# Nanobody design against a TfoX N-terminal domain protein

The target is a TfoX N-terminal domain protein from Alphaproteobacteria.

Target sequence: MPVSRDYLDHVLELLAPLGPVKARAMFGGCSLSLDGASFALIADDVLYLKADAQNRPAFEAAGCRPFAPFEDRPQQTMSYYPPPETAFDDTDELLAWARPAVSAALRAKAAKKPARTKAPRTKP

Starting nanobody, numbered sequentially along the chain: EVQLVESGGGLVQPGRSLTLSCAASGSGFIFQEYGWYRQAPGKQRELVAAITFGGTIYADSVKGRFTISRDNAKNSIYLQMNSLRPEDTALYYCARDDFDDGGRQYWGQGTQVTVSS

Backbone model:
């Protein structure tokens, strides 16, 4: 399902101090990036933040579970976690979870092999 | 590099069935969203069906007749098209939304479906 405009606008408002976050629509959600680094996604009006070995322990200590996008394959998870519900109480709380996710996204981007040259994508 | 190759199109009579296939190459097949679009001559491209993180979606015009599915072992996406009508005539495209690449969308070359007496 597409992300609701109200939910997306609320998330972007809370994340504004990170800088110019770009939101790109997907078939059933939204990808969030900063400076070309994908740090979050929204699916079913739930925000998931990128995690790697540096920030994953904080999510697990808080009892957060990784995103499992397919109901029939619950063990197939992605390294993206929802923050605790209390993180949405204010911007400072959400940023405490989001800034490490941006760092994880930047680390992942820096570790990537150079991409091949490709033609620009045509929109439908 | 992500590549999508559609197959299975052709000329069929109204009321018949076709199955379209989309072979995906590149890494990350399991964790991406896929969809089928179609474009009839003189019309804008429209979404037909998609496998999303929240489930499957279908255009109203194909609900009950078309079924999208995936086979992770074969890295393939399918569109089963039953009870075909002349208005289903279009070039059908497979597309992938790649959330690790900023939600970038990738497209195949298309496969033609023609439904005619």
């Amino acid at each position: 399902m597409p992300v609701s405009r109200d939910y997306l606008d609320h998330v972007l408002e809370l994340l504004a101090p990170l800088g110019p976050v770009k939101a790109r629509a997907m078939f059933g959600g939204c990808s969030l990036s900063l400076d070309g680094a994908s740090f979050a996604l929204i699916a079913d009006d739930v925000l998931y933040l990128k995690a790697d070995a540096q920030n994953r322990p904080a999510f697990e200590a808080a009892g957060c579970r990784p995103f499992a996008p397919f109901e029939d394959r619950p063990q197939q998870t992605m390294s993206y976690y929802p923050p605790p519900e209390t993180a949405f109480d204010d911007t400072d709380e959400l940023l405490a979870w989001a800034r490490p996710a941006v760092s994880a996204a930047l680390r992942a981007k820096a570790a990537k092999k150079p991409a091949r040259t490709k033609a620009p994508r045509t929109k439908p | 590099e992500v590549q999508l190759v559609e197959s299975g199109g052709g000329l069929v009579q109204p009321g018949r069935s076709l199955t379209l296939s989309c072979a995906a190459s590149g890494s990350g097949f399991i964790f991406q969203e896929y969809g089928w679009y179609r474009q009839a001559p003189g019309k804008q491209r429209e979404l037909v069906a998609a496998i999303t993180f929240g489930g499957t979606i279908y255009a109203d015009s194909v609900k009950g007749r078309f079924t999208i599915s995936r086979d992770n072992a074969k890295n393939s996406i399918y569109l089963q098209m039953n009870s075909l009508r002349p208005e289903d005539t279009a070039l059908y495209y497979c597309a992938r939304d790649d959330f690790d690449d900023g939600g970038r969308q990738y497209w195949g070359q298309g496969t033609q479906v023609t439904v005619s007496s």

All structures and binding outcomes described here come from computation, not from measurement.

## CDR3 and the CDR1 contact with target Q76–M78

The first candidate makes the binder substitutions G102Y/R104Y in CDR3. G102 hydrogen-bonds through its backbone to target S38, while R104 only grazes target R24. Predicted binding is reduced, so the starting design remains the incumbent, the best design so far. The candidate has no reliable bound model, and neither tyrosine can be singled out as the cause.

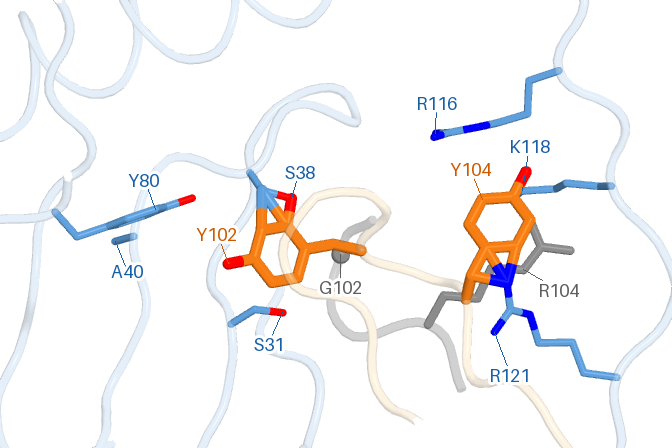
G102Y/R104Y near target S31, S38, Y80 and R121, with old side chains in gray, new ones in orange and target residues in blue. Throughout, dashed lines are the polar contacts of just the one model drawn; some don't hold up in repeat predictions, and the text doesn't count them.

F31Y/G102R changes the same glycine along with F31, which lies against target Q76, T77 and M78. Predicted binding is unchanged, and the incumbent stays. Y31 adds a hydrogen bond to the target T77 backbone, and binder D97 gains a salt bridge with target R24. However, R102 finds no steady partner, binder D100 loses its bond to target Y80, and binder R70 approaches the like-charged target R73. These gains and losses may cancel.

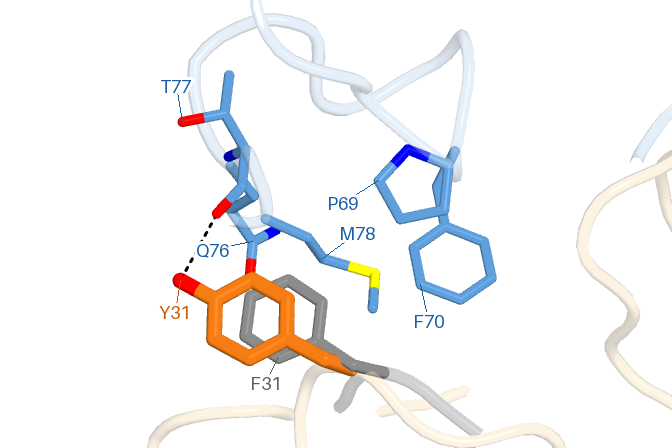
F31Y beside target Q76, T77 and M78.

I57W/G103R enlarges two peripheral residues: I57 in CDR2 brushes target F27, and G103 in CDR3 lightly touches target R24, M26 and S31. The pair is expected to reduce affinity. No dependable pose emerges, though crowding or repulsion between the new arginine and target R24 is plausible.

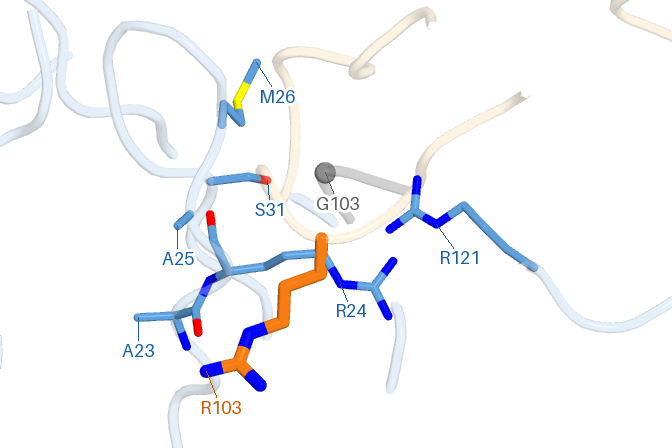
G103R overlaid on the incumbent's pose, near target R24, M26 and S31.

## Around the target's F27–G28 loop

E33D/F53Y/Y106T alters all three CDRs. E33 rests on target F27 and hydrogen-bonds to the backbone of target F27 and G28. F53 contacts target A43, F67 and P69, while Y106 has no steady partner. Predicted binding is reduced. The complex is too uncertain to give new contacts, but a shorter acid at position 33 might reach the loop less easily.

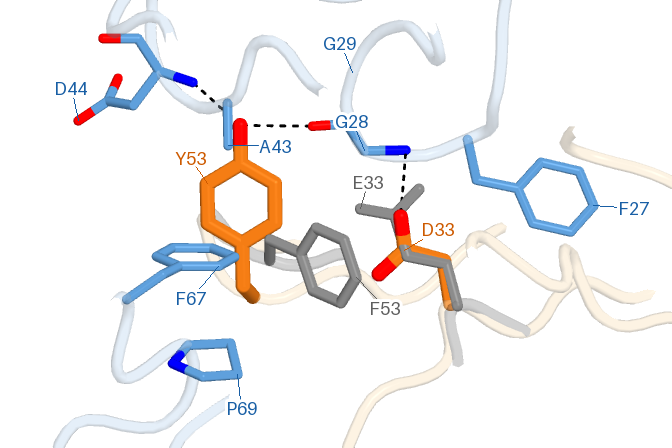
F53Y and E33D with target F27, G28, A43, F67 and P69.

F31I/E33H/F53A replaces the glutamate on that loop and two rings, one against target Q76–M78 and one against target A43, F67 and P69. Affinity is expected to fall. There is no trustworthy pose, and the loss could reflect less aromatic surface, the missing carboxylate or both.

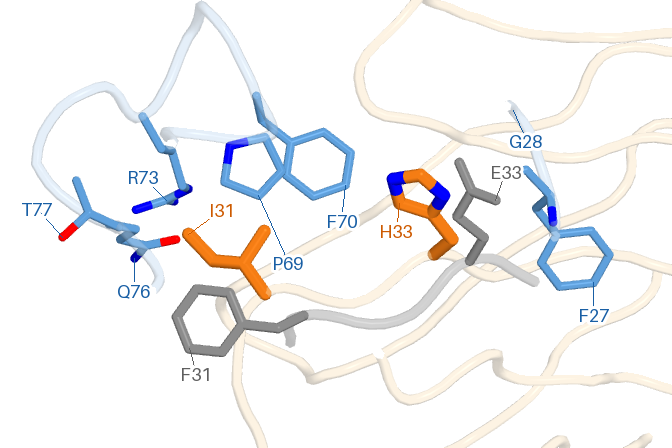
F31I and E33H with target F27, G28, Q76 and T77.

In F31E/T52M/R104K, the outgoing residues are F31 on target Q76–M78, T52 of CDR2 on target F27 and G28, and R104 at the edge of target R24. The combination reduces predicted binding and leaves the bound arrangement unresolved. Putting a charge next to target M78 may be costly, although that substitution is not isolated.

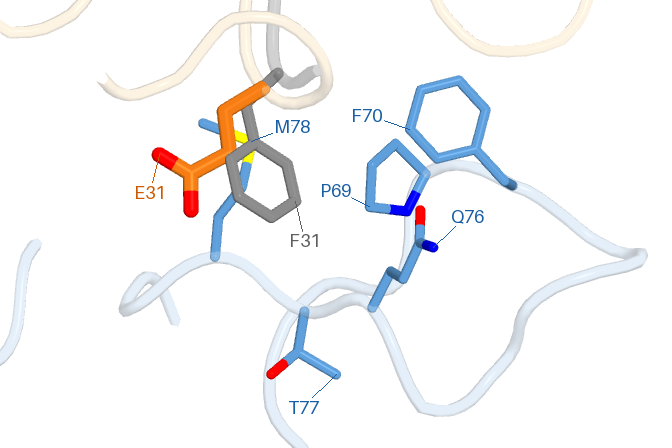
F31E among target P69, F70, Q76, T77 and M78.

E33H/Y34I/Y106Q changes the loop-binding glutamate, its CDR1 neighbour Y34, which skims target F27, and Y106, which makes no lasting contact. This candidate is expected to reduce affinity. It cannot be placed with confidence, but histidine may be a poor substitute for a carboxylate that accepts hydrogen bonds from backbone amides.

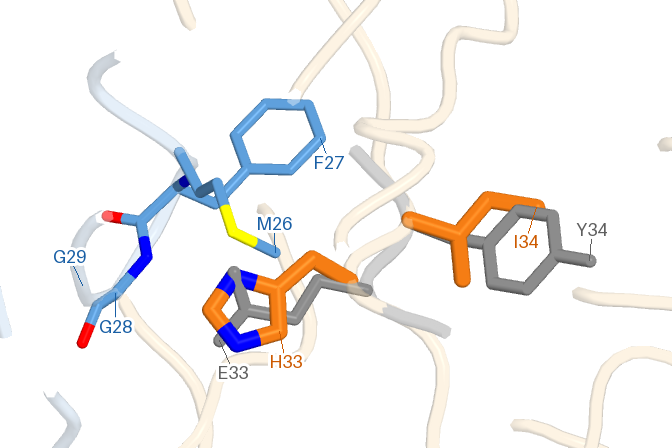
E33H and Y34I overlaid on the incumbent's pose, beside target M26, F27 and G28.

T52L/D97M makes two polar positions hydrophobic. T52 touches target F27 and G28, while D97 in CDR3 touches target M26 and F27 and bonds to the latter's backbone. Predicted binding is unchanged, so neither substitution is kept. Both new residues retain the packing partners, but M97 lacks the hydrogen bond. Binder I30 and F31 gain contact with target F70, and added nonpolar contact may offset the lost bond.

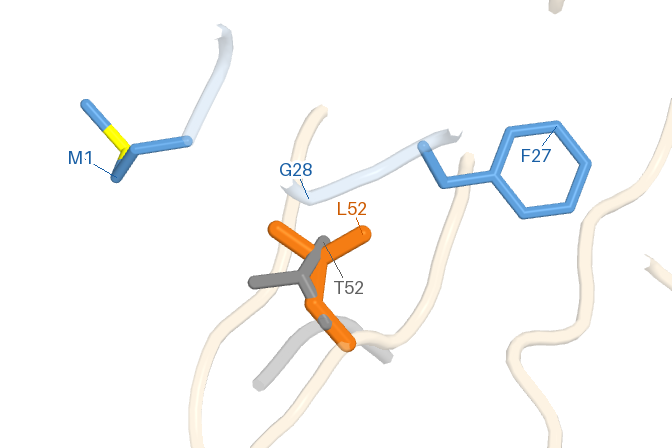
T52L near target M1, F27 and G28.

Y34P/R104L replaces residues with only glancing contacts, to target F27 and R24 respectively. Predicted binding is reduced. No reliable complex is modelled, and such faint contacts do not explain the result. Proline may distort the binder backbone next to E33.

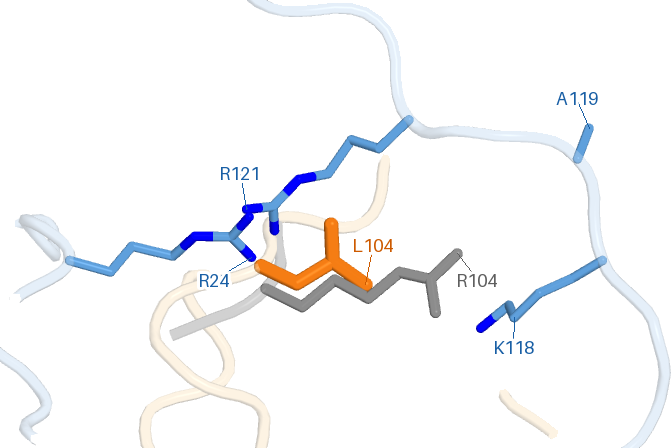
R104L overlaid on the incumbent's pose, near target R24, K118 and R121.

E33D alone shortens the acid that bonds to the backbone of target F27 and G28 by one methylene. It is expected to reduce affinity. The pose is uncertain, but since the charge is preserved, reach or geometry probably matters in this sequence background.

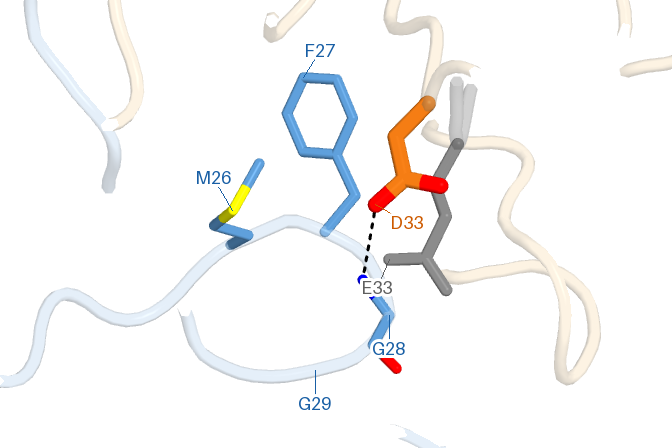
E33D beside target M26, F27, G28 and G29.

## The target surface around M78, Y80 and L41

F31Y/R104T adds a hydroxyl to the ring on target Q76–M78 and shortens the residue that grazes target R24. Predicted binding holds level, and the starting design is still the incumbent. Y31 lies against target T77 and M78, while T104 only brushes target R24 and R121. The arginine at binder position 104 appears dispensable here.

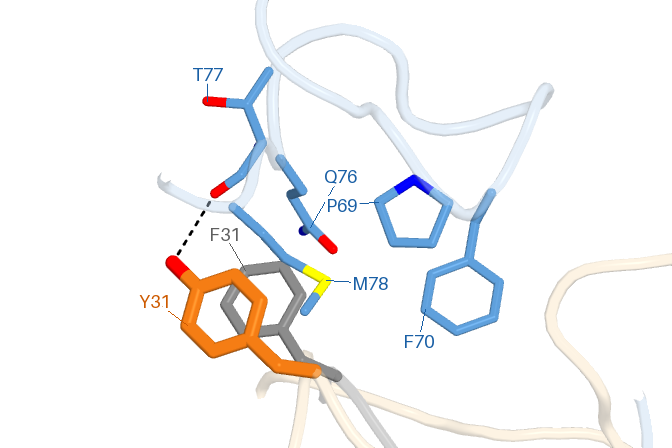
F31Y with target P69, F70, Q76, T77 and M78.

E33K/F53G/D100N reverses the charge at the target F27–G28 loop and removes the ring facing target A43, F67 and P69. It also neutralizes D100, which hydrogen-bonds to target Y80 and, through its backbone, to target S38. Expected affinity drops. No convincing pose is found; lysine cannot accept hydrogen bonds as glutamate does, and glycine offers no side chain for packing, so either could contribute.

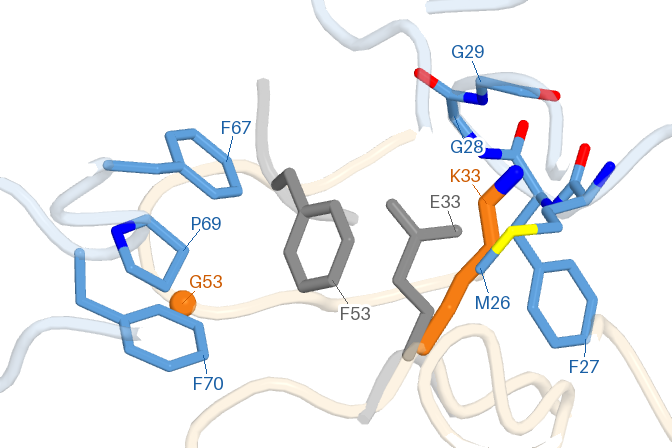
F53G and E33K overlaid on the incumbent's pose, with target F27, G28, F67 and P69.

E33D/F99W/D100E keeps each residue's chemical class while changing its size. E33 holds the target F27–G28 backbone, and D100 bonds to target S38 and Y80. F99 in CDR3 sits among target M26, L41, M78 and Y80, with backbone hydrogen bonds to target S31 and S38. Predicted binding is improved, and this candidate becomes the incumbent.

W99 spreads across target M26, G28, L41, I42, A43 and M78. D33 touches target F27, E100 touches target M78, and binder F31 gains target P69 and F70. The earlier hydrogen bonds at all three substituted positions are absent, so broader packing by the indole is a plausible source of the gain, though no substitution is isolated. E33D reduces predicted binding alone, yet is accommodated in this company.

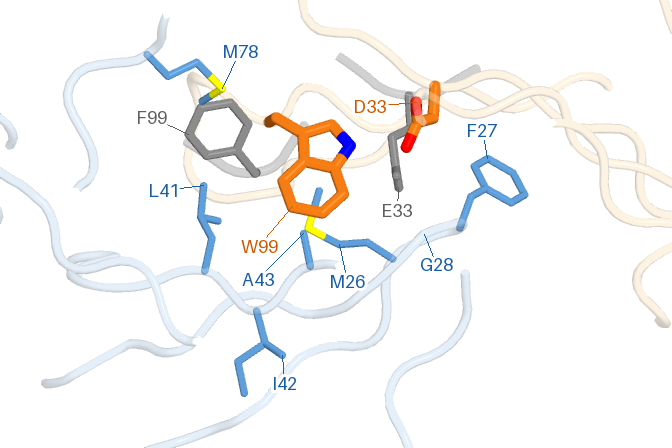
F99W and E33D with target M26, F27, L41, I42, A43 and M78.

W99D/G103D places acids at two CDR3 positions. W99 covers the largely nonpolar patch around target M26 and L41, and the backbone of G103 now bonds to target R24. Predicted binding is sharply reduced. No credible pose remains, and a likely reason is that a small charged residue cannot replace an indole on that patch, although D103 may contribute.

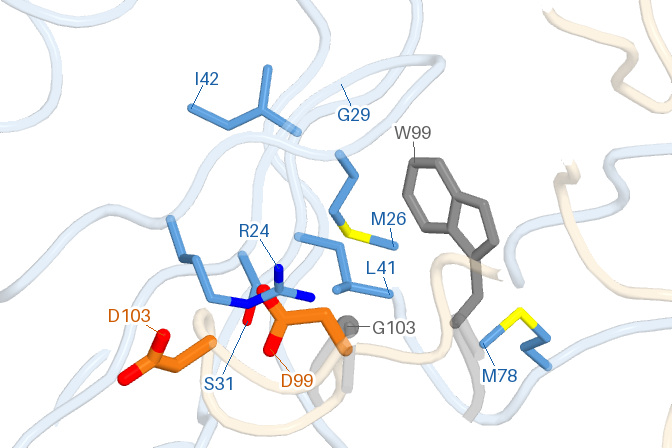
W99D/G103D overlaid on the incumbent's pose, near target R24, M26, L41 and M78.

## CDR2 and CDR3 at target M26 and F27

T52A/D97Y shrinks the residue on target F27 and G28. It also puts a ring in place of the aspartate that contacts target M26 and F27 and bonds to the F27 backbone. The pair is expected to enhance affinity, and both substitutions join the incumbent.

A52 touches target F27, and Y97 lies against target M26 and F27 without the old hydrogen bond. Binder D33 now bonds to the target F27–G28 backbone, and binder I57 moves from target P2 onto F27. Binder A95 loses target F27, and binder W99 loses target A43. The small and aromatic pairing may seat the loop better than the leucine and methionine tried earlier.

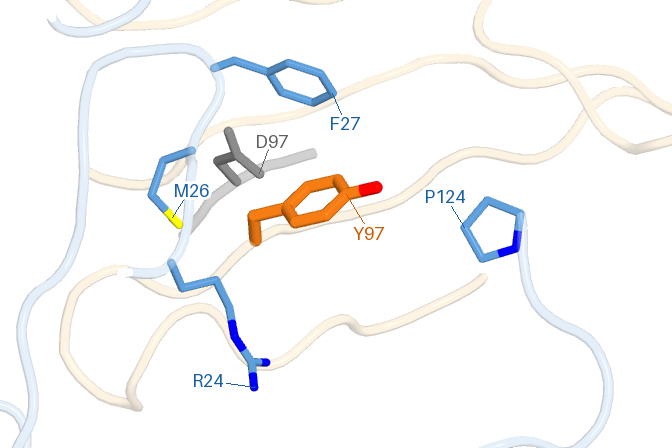
D97Y near target R24, M26 and F27.

F31E/G54D/W99Y changes one residue in each CDR. F31 spans target P69, F70 and Q76–M78, G54 skims target M1, and W99 now contacts target M26, G28–S31 and L41. A large reduction in affinity is expected. The model gives no reliable new contacts, but disturbing two broad aromatic contacts at once could account for the loss, and the effect of D54 cannot be separated.

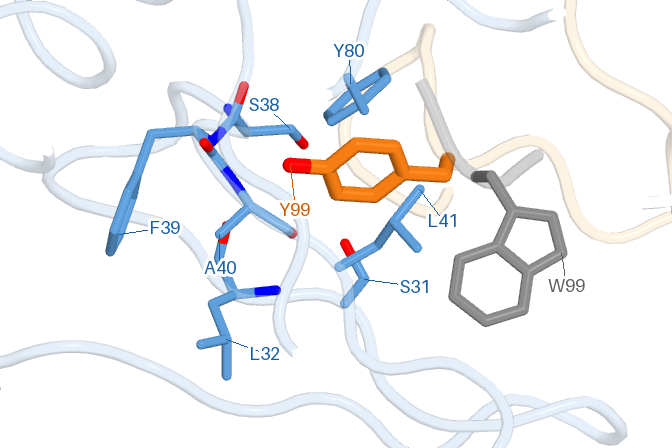
W99Y overlaid on the incumbent's pose, near target S31, S38, L41 and Y80.

## Contacts with target S38 and T77

G102A adds a methyl group to the CDR3 glycine whose backbone bonds to target R24 and S38. Predicted binding is improved, and the substitution is carried forward. A102 keeps only the bond to target S38, while binder E100 gains a salt bridge with target K50 and a hydrogen bond to target Y80. Alanine may restrict the loop to a shape that positions E100, without the bulk of the tyrosine or arginine tried in the starting background.

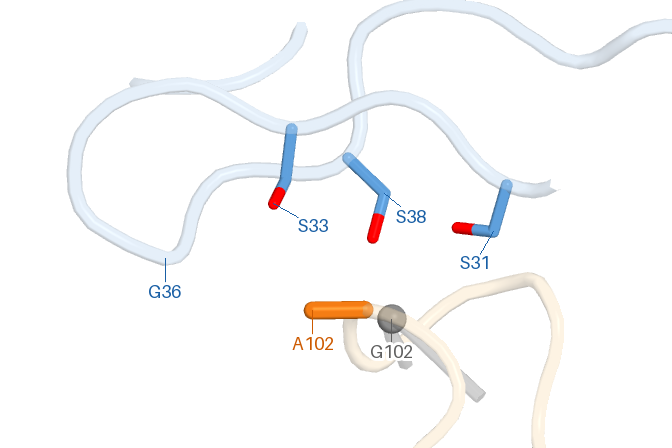
G102A beside target S31, S33, G36 and S38.

F31Y, now on its own, adds a hydroxyl to the ring lying across target P69, F70 and Q76–M78. Predicted binding is unchanged, and the incumbent keeps F31. Y31 retains those partners and bonds to the target T77 backbone, while binder F53 gains contact with target M78. The new bond may only repay the cost of taking the hydroxyl out of water.

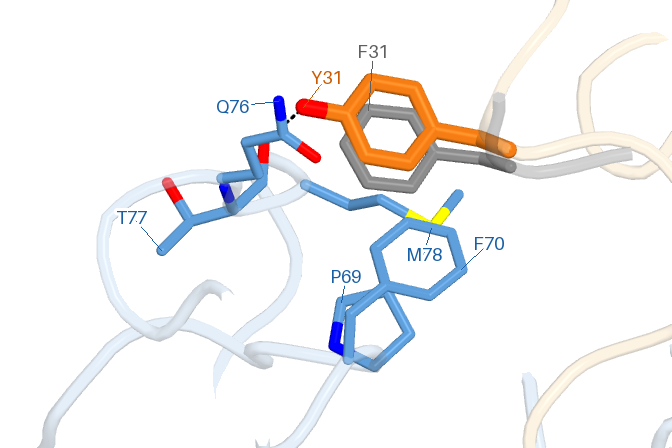
F31Y against target P69, F70, Q76, T77 and M78.

## The whole interface

The best design carries E33D/T52A/D97Y/F99W/D100E/G102A. Its predicted binding is greatly improved over the start, with moderate confidence in the modelled interface.

Final sequence: EVQLVESGGGLVQPGRSLTLSCAASGSGFIFQDYGWYRQAPGKQRELVAAIAFGGTIYADSVKGRFTISRDNAKNSIYLQMNSLRPEDTALYYCARYDWEDAGRQYWGQGTQVTVSS

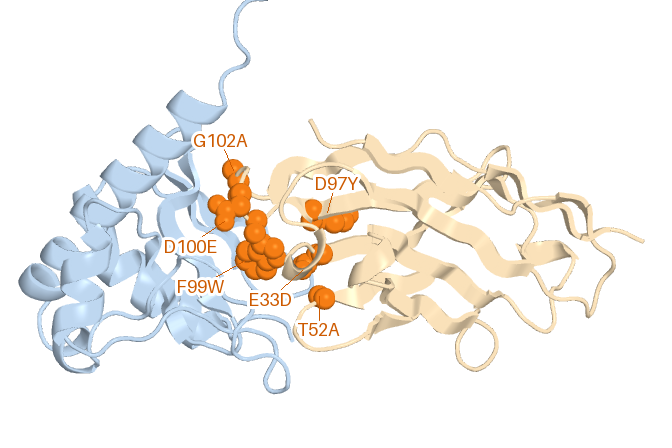
The final complex, with the target in pale blue, the binder in pale orange and side chains that differ from the start as orange spheres.

The predictions favor a binder that surrounds target F27 with nonpolar surface, supplied here by framework L47, by A50, A52 and I57 in CDR2, and by Y97 in CDR3. A small residue at 52 and an aromatic one at 97 are favored as a pair. Position 33 suits an acid that can reach the target F27–G28 backbone, with the acceptable length depending on the rest of the binder.

Aromatic residues carry much of the remaining interface: tryptophan at 99 against target M26 and L41, phenylalanine or tyrosine at 31 against target Q76–M78, and phenylalanine at 53 against target F67, P69 and F70. Further along CDR3, the favored arrangement has glutamate at 100 near target K50 and Y80. Alanine at 102 and glycine at 103 offer their backbones to target S38 and R24.

The predictions argue against acids at binder positions 31 and 99, histidine or lysine at 33, removing the ring at 53 and adding charge at 103, although each was tested only alongside other substitutions. An extra hydrogen bond alone need not improve predicted binding, and a substitution that is unfavorable by itself can still belong to a favored combination.